Mutations in an antibody Fv modelled against a NifU domain-containing protein

The starting design is an antibody Fv that sits against a helix and neighbouring loops of a NifU domain-containing protein from Desulfobacterales. Its heavy chain makes most of the contacts, with the light chain at one edge. All structures and effects described here are predictions, and none rests on a binding measurement.

Target sequence: MENINQLLEGHSQNYREMALQSDQYQPLRDADGYGKRTGQCGDTVEMYLRISNDTIQEVGFQIEGCLNTNACANTLAYMAKGKCMDDAWNLTSSHIIDYLETLPPHENHCADLACGAFYLALKNAQDHKQTPWKKQYQRSVPL

Starting design: VH: QVQLVQSGGGVVQPGRSLKLSCLASGYLIDFDAFNWVKQRPGRGLEWIGRIFAVNDLTHYNQDFKDRFTISRDKSKNTLYLQMNSLRPEDTAVYYCARNSSGALKDWGQGTLVTVSS VL: DIQMTQSPSTLSASVGDRVTITCKASENISNYLSWYQQKPGKAPKLLIYGASTLQTGVPSRFSGSGSGTDFTLTISSLQPDDFATYYCGQSKGSSRTFGQGTKVEVK

A model of the two together, with the target as the first chain:
């Protein structure tokens, strides 16, 4: 078992902060948008969005993955909260990578995975806005 | 495509201050990181610092940290470089530039600052 | 700070020549290296990022290679438009440094 300080050695302050967050963006009950993406390595990211007035009010996620996946998902959630949906589509993996500064290059797919789940959640929320009766049927599934 | 339009340069005496502007046109600067870069006449490029638009977090080259401040005005979609206690060696063209995947992808046209008595 | 050393400082070449410019980092920067072209009176233009990825719209005669500490920009057949000054820049971590530049001029 590696020491967490050793895993974070040589990383930026932004990376360390995002990698260490564990409970900031909990899965949302009754979300307006949901998206799940599984990467080739088996890592998963699930994204939950609560939308009000076309603005992302709350973001939640759940991951199965490494410290890098957690850093990327936290960064994405941090950037997405408070953004209107139209602007949120402009959030990319490059933004996450630039913010973290020291994400290992071979782990860039973690940023892609987080963004992929996020885009699915945005699309899901957009579909509910256009067809709200489908949202009612989906809410019949208990947690 | 992001377009960065710079303004605010000019001739100024030593010891004075100047504030440079960099307007992001056709693009909302909510997620990007932006840099300021100095180039003295006939010289190479020197990085001044960077701001993350998401939270206004800045990082500076230590040579500039005590006199230069990077900021932005979200409502005007504009980045600023505040330069204080100007010296003759601050005579240069100043560029703003947008990050993408670690590189400086989009550059402003540059603003000439001349510091002379 | 990570020091970036370019070679050569000045290079005389003719149209059609193969041009090679090198950049050495003072420590391992993985592939966080970019190449820029600058013409007099103009802003720098990104050519290559990630050490070897060609920026959209840049001619395929430009290529980049290397990782870690040693990097190379190659122009396979120099064109009149390529006479300019070239810079490498590192982007590992929070700070950035550039090489001192390589001026490619007419022989």
């Amino acid at each position: 078992m590696e020491n967490i300080n050793q895993l974070l050695e040589g990383h930026s302050q932004n990376y360390r902060e995002m990698a260490l967050q564990s409970d900031q963006y909990q899965p949302l009950r009754d979300a307006d948008g949901y998206g799940k993406r599984t990467g080739q390595c088996g890592d998963t990211v699930e994204m939950y969005l609560r939308i009000s007035n076309d603005t992302i009010q709350e973001v939640g996620f759940q991951i199965e993955g490494c410290l890098n996946t957690n850093a990327c998902a936290n960064t994405l959630a941090y950037m997405a909260k408070g953004k209107c949906m139209d602007d949120a589509w402009n959030l990319t993996s490059s933004h996450i990578i630039d913010y973290l500064e020291t994400l290992p290059p071979h782990e860039n797919h973690c940023a892609d995975l987080a963004c992929g789940a996020f885009y699915l959640a945005l699309k899901n929320a957009q579909d509910h806005k256009q067809t709200p009766w489908k949202k009612q049927y989906q809410r019949s599934v208990p947690l | 495509q992001v377009q960065l339009v710079q303004s605010g340069g000019g001739v100024v005496q030593p010891g004075r201050s100047l504030k440079l502007s960099c307007l992001a046109s056709g693009y909302l600067i909510d997620f990007d990181a932006f840099n300021w870069v100095k180039q003295r006449p006939g010289r190479g490029l020197e990085w001044i610092g960077r701001i993350f638009a998401v939270n206004d977090l800045t990082h500076y080259n230590q040579d500039f940290k005590d006199r230069f401040t990077i900021s932005r005005d979200k409502s005007k979609n504009t980045l600023y470089l505040q330069m204080n206690s100007l010296r003759p060696e601050d005579t240069a063209v100043y560029y703003c530039a947008r990050n993408s995947s670690g590189a400086l992808k989009d550059w402003g046209q540059g603003t000439l600052v001349t510091v002379s008595s | 700070d990570i020091q970036m050393t370019q070679s050569p400082s000045t290079l005389s070449a003719s149209v059609g020549d193969r041009v090679t410019i090198t950049c050495k980092a003072s420590e391992n920067i993985s592939n966080y290296l970019s190449w820029y072209q600058q013409k007099p009176g103009k802003a720098p233009k990104l050519l290559i990022y990630g050490a070897s990825t060609l920026q959209t719209g840049v001619p395929s005669r430009f290529s980049g290679s290397g990782s870690g500490t040693d990097f190379t920009l190659t122009i396979s057949s120099l064109q009149p438009d390529d006479f300019a000054t070239y810079y490498c820049g590192q982007s590992k971590g929070s700070s950035r440094t550039f090489g001192q530049g390589t001026k490619v001029e007419v022989k």

Numbering is sequential along each chain. H: and L: mark the heavy and light chains, and unprefixed residues belong to the target. In CDR-H1, H:Phe31 lies among Met79, Lys83, Asp87, Asn90, Leu91 and His95. CDR-H2 covers Tyr78 and Tyr99 and forms a salt bridge from H:Arg50 to Glu101, while CDR-H3 meets Ser94 and Asp98. The light chain reaches the loop from Glu101 to Pro105. Each mutant is compared with the parent, the best design up to that point.

The first mutant is H:F31Y + H:G102E + L:Y32S. In the parent, H:Phe31 rests against Met79, Leu91 and their neighbours, the backbone of H:Gly102 in CDR-H3 hydrogen-bonds to Asp98, and L:Tyr32 in CDR-L1 lies on Pro105 and bonds to the Leu103 backbone. The mutant is expected to be a much weaker binder. It has no reliable modelled placement. A glutamate near Asp98 or the loss of the ring on Pro105 could be responsible, but the mutations cannot be separated.

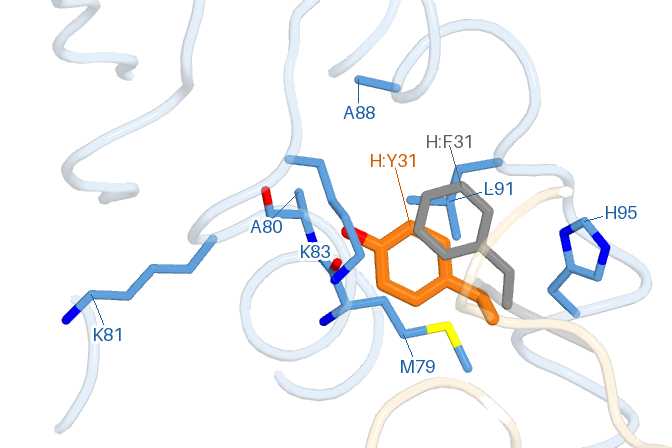
H:F31Y laid onto the parent's pose near Met79, Leu91 and His95, with the old side chain gray, the new one orange and target residues blue. In every panel, a dashed line is a polar contact in that particular model; the text goes by what most predictions agree on, which may be fewer bonds.

H:D30N + H:G102Y + L:S94H changes a CDR-H1 aspartate touching Lys83, the same glycine, and a CDR-L3 serine hydrogen-bonded to Glu101. This combination comes out far behind in the prediction. The Fv finds no dependable pose, perhaps because rings crowd sites that held small residues.

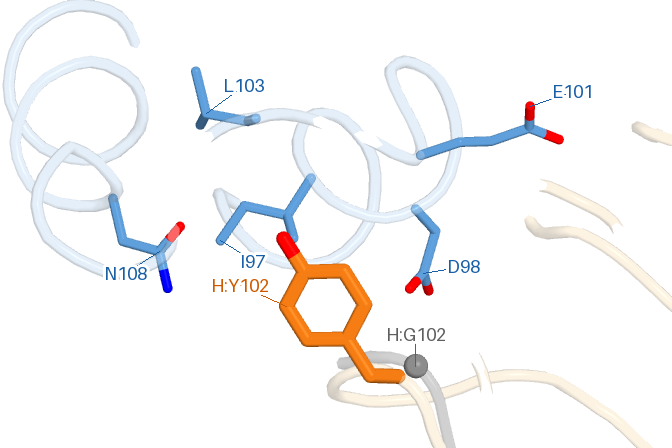
H:G102Y superimposed on the parent's pose beside Ile97, Asp98 and Glu101.

In H:D32W + L:N31V, the outgoing residues are a CDR-H1 aspartate bonded to His95 and a CDR-L1 asparagine against Pro105. The pair is expected to reduce affinity sharply. No convincing complex emerges. Replacing a short hydrogen-bond acceptor with bulky tryptophan is a plausible cause, although the valine may contribute.

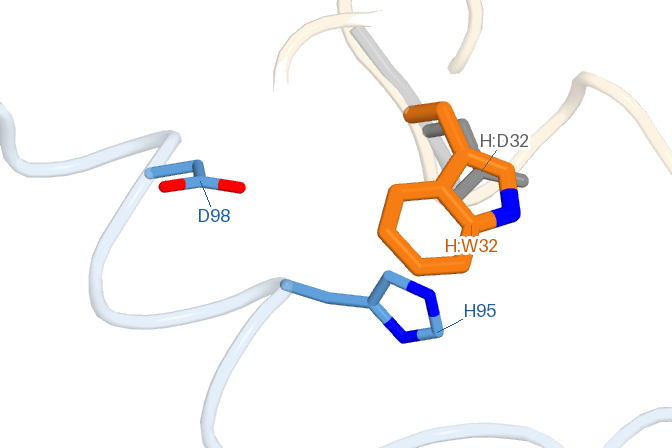
H:D32W with His95 and Asp98.

H:D30T alone replaces the aspartate that touches Lys83 and sits near the like charge of Asp87. Predicted affinity is essentially unchanged, and the parent stays. Threonine still touches Lys83, while H:Val54 loses contact with Tyr78. Any relief of repulsion may be offset by lost attraction to the lysine.

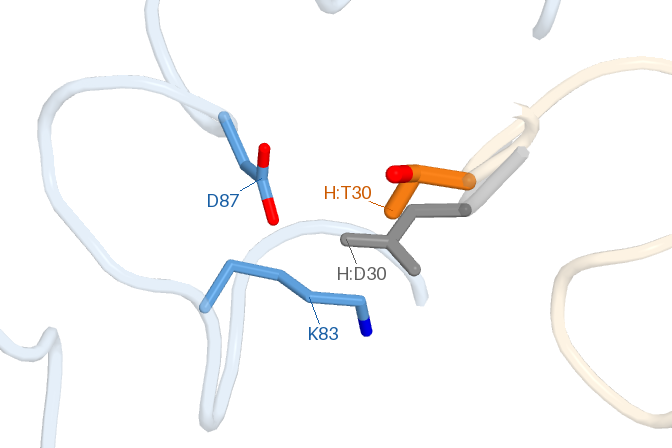
H:D30T beside Lys83 and Asp87.

H:F31E + L:Y32R exchanges two aromatic residues, one against Met79 and Leu91 and the other on Pro105, for charged ones. A weaker binder is expected. H:Glu31 forms a salt bridge with Lys83 and still touches Met79, Leu91 and His95, but loses Asp87 and Asn90. L:Arg32 keeps the tyrosine's contacts. The salt bridge probably does not repay placing charges against nonpolar surfaces.

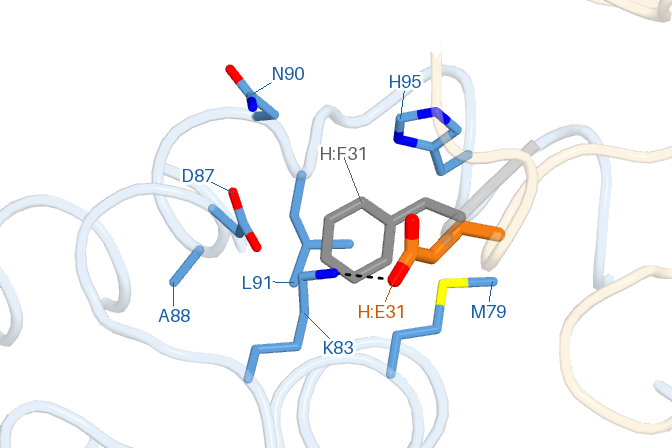
H:F31E among Met79, Lys83, Leu91 and His95.

L:G93D adds a carboxylate in CDR-L3, where glycine only grazes Glu101 and Thr102. The mutant comes out level in the prediction and is not retained. The aspartate makes no persistent target contact, which suggests a peripheral position.

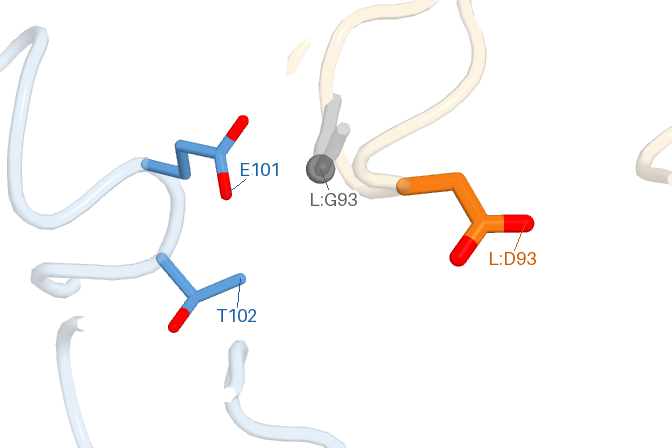
L:G93D near Glu101 and Thr102.

H:F52I replaces the CDR-H2 ring that lies against Asp98, Tyr99 and Glu101. This single mutation is expected to reduce affinity greatly. The model no longer settles on a trustworthy pose. Hydrophobicity alone seems insufficient here, since branched isoleucine cannot supply a broad, flat face.

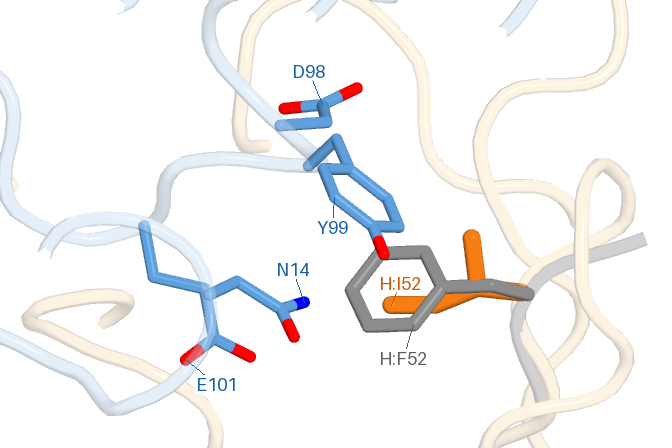
H:F52I laid onto the parent's pose next to Asp98, Tyr99 and Glu101.

H:F52G + L:S94D removes that side chain altogether and changes the serine bonded to Glu101. The prediction puts the mutant far behind. Its placement is again uncertain. Losing the ring could suffice, given the isoleucine result, and an aspartate facing Glu101 may add repulsion.

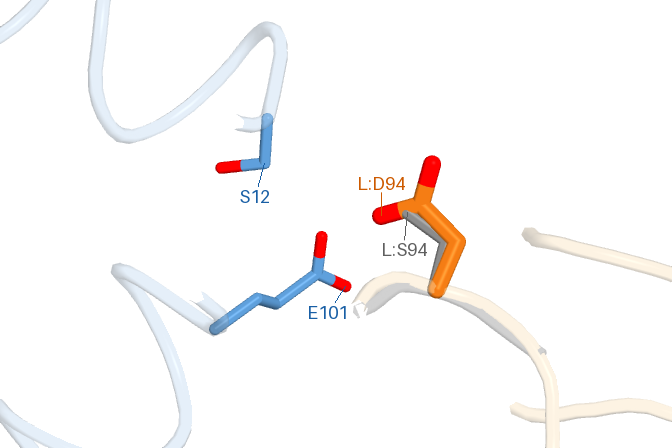
L:S94D superimposed on the parent's pose near Ser12 and Glu101.

H:S100I + H:S101N alters adjacent CDR-H3 serines. H:Ser100 only brushes Ser94 and Asp98, whereas H:Ser101 hydrogen-bonds to Ser94 and, through its backbone, to Asp98. The mutant is expected to be a stronger binder and becomes the parent. H:Ile100 remains marginal, and H:Asn101 keeps the Asp98 bond while resting against Ser94 instead of bonding to it. These contacts do not explain the gain, and neither mutation can be credited alone.

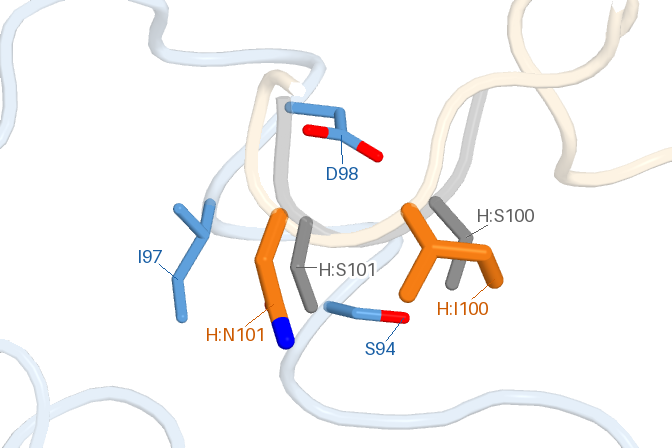
H:S100I and H:S101N with Ser94, Ile97 and Asp98.

H:D32N + H:R50S + L:G93R changes the partner of His95, the arginine paired with Glu101 and the peripheral CDR-L3 glycine. A much weaker binder is expected. No pose is well supported. Loss of the salt bridge is a likely contributor, though the other mutations may also matter.

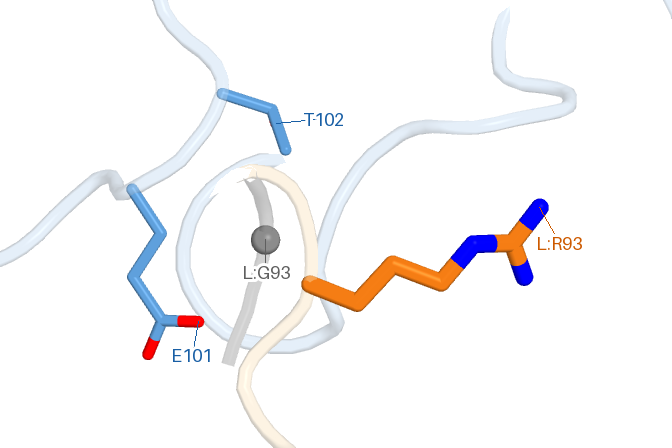
L:G93R near Glu101 and Thr102.

H:G102N gives a side chain to the glycine whose backbone bonds to Asp98. It comes out ahead in the prediction and is carried forward. The backbone bond persists, and no new contact is evident in this model to account for the gain. A modest, neutral amide may suit these acidic surroundings better than the glutamate or tyrosine of the earlier combinations.

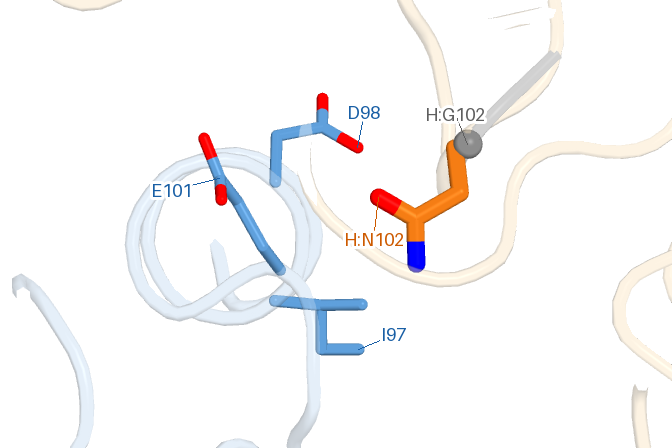
H:G102N beside Ile97, Asp98 and Glu101.

H:V54I + H:N55D + L:Y32F involves a CDR-H2 valine against Tyr78, Met79 and Tyr99, the adjacent asparagine bonded to both tyrosines, and the light-chain tyrosine on Pro105. Expected affinity stays about the same, so the parent is kept. H:Ile54 preserves the valine's contacts, and H:Asp55 both bonds to and presses against the tyrosines. L:Phe32 gives up the Leu103 bond but touches Thr102 as well as Pro105. These conservative exchanges may each be neutral or may cancel.

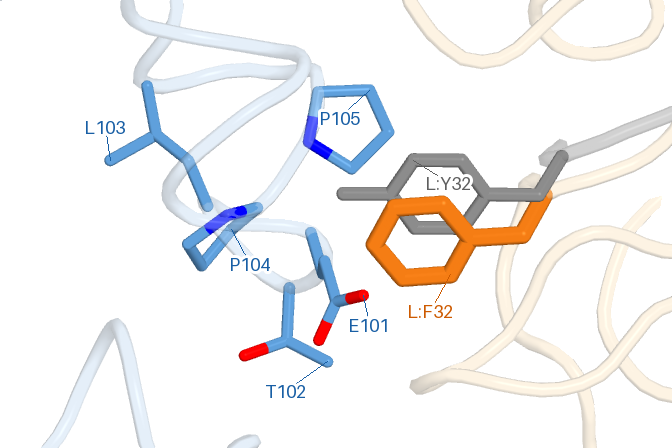
L:Y32F against the loop from Glu101 to Pro105.

H:N55D is next made by itself, changing only the partner of Tyr78 and Tyr99. It is expected to reduce affinity. Both hydrogen bonds survive, but H:Asp30 loses Lys83 and H:Val54 loses Tyr78. A charge may be costly to shield from water here, and H:V54I or L:Y32F may have compensated in the preceding mutant.

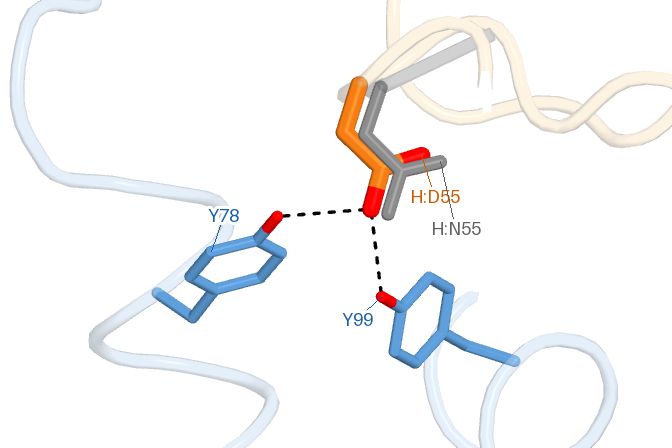
H:N55D with Tyr78 and Tyr99.

H:N55D + L:K92R pairs the same change with one at a CDR-L3 lysine that has no lasting target contact. The mutant falls far behind in the prediction. The Fv adopts a different pose, with H:Asp55 against Leu120 and L:Arg92 in a salt bridge with Asp87. That bridge apparently cannot make up for the original interface.

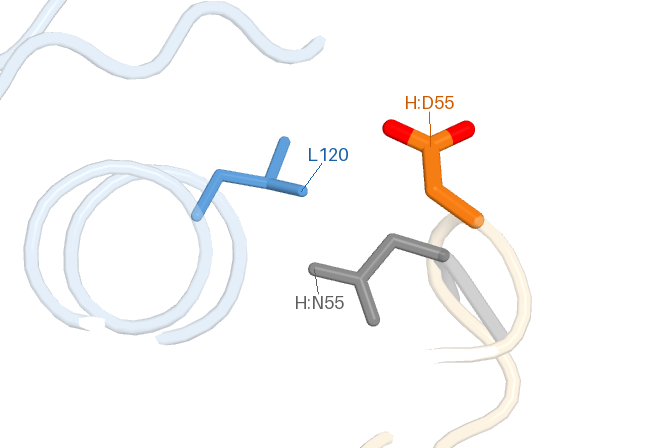
H:N55D near Leu120, with the parent laid onto the mutant's pose.

H:L28N + L:N31T + L:Y32F changes a CDR-H1 leucine against Asp87 and both CDR-L1 residues on Pro105, including the tyrosine bonded to Leu103. The combination is expected to enhance affinity and becomes the parent. H:Asn28 and L:Thr31 make only glancing contact with Asp87 and Pro105, respectively, while L:Phe32 lies on Thr102 and Pro105. Removing a nonpolar group from beside a carboxylate may help, as may the phenyl ring's fit, but no mutation is isolated.

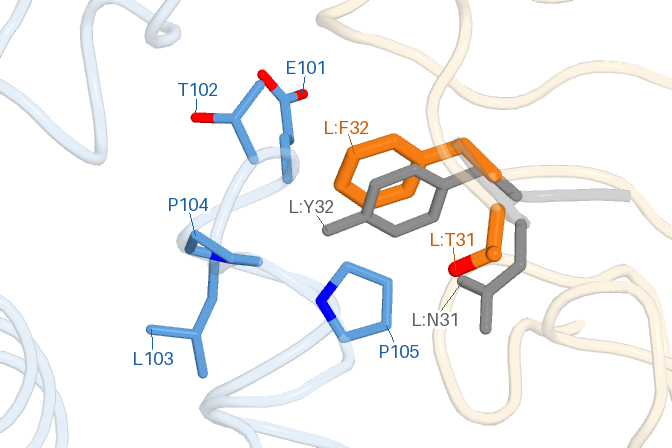
L:N31T and L:Y32F along the loop from Glu101 to Pro105.

The best design overall therefore carries H:L28N + H:S100I + H:S101N + H:G102N + L:N31T + L:Y32F and is expected to be a much stronger binder than the starting design. In its confidently modelled interface, H:Asn101 makes backbone hydrogen bonds with Ser94 and Asp98, and H:Asn102 bonds to the Ile97 backbone as well as to Asp98.

Final design: VH: QVQLVQSGGGVVQPGRSLKLSCLASGYNIDFDAFNWVKQRPGRGLEWIGRIFAVNDLTHYNQDFKDRFTISRDKSKNTLYLQMNSLRPEDTAVYYCARNINNALKDWGQGTLVTVSS VL: DIQMTQSPSTLSASVGDRVTITCKASENISTFLSWYQQKPGKAPKLLIYGASTLQTGVPSRFSGSGSGTDFTLTISSLQPDDFATYYCGQSKGSSRTFGQGTKVEVK

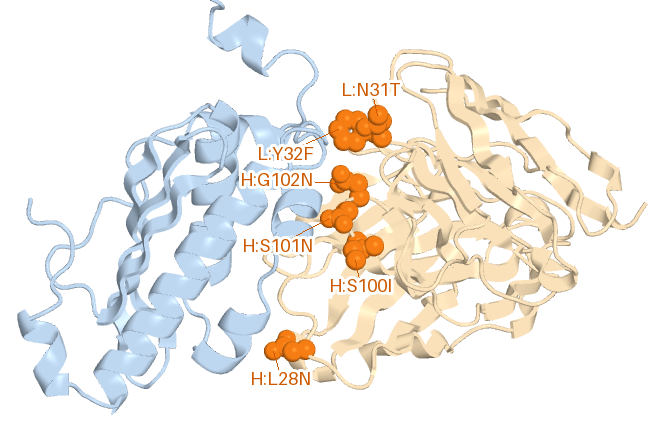
The final complex, with the target pale blue, the Fv pale orange and side chains that differ from the start as orange spheres.

Against this target, the predictions favor aromatic rings at three sites: H:Phe52 against Asp98 and Tyr99, which has the most direct support, H:Phe31 on Met79 and Leu91, and L:Phe32 on Pro105, where a hydroxyl appears dispensable. They favor CDR-H3 backbone bonds to Asp98, with asparagines at H:101 and H:102, and a neutral amide at H:55 for Tyr78 and Tyr99. H:Arg50 and L:Ser94 at Glu101 and H:Asp32 at His95 appear worth keeping, although they were changed only in combinations. H:30 tolerates threonine, and L:93 tolerates aspartate. The predictions argue against removing the H:52 ring or placing aspartate at H:55 and, less certainly, against charges at the aromatic sites, tryptophan at H:32, and acidic or ring-bearing side chains at H:102 and L:94.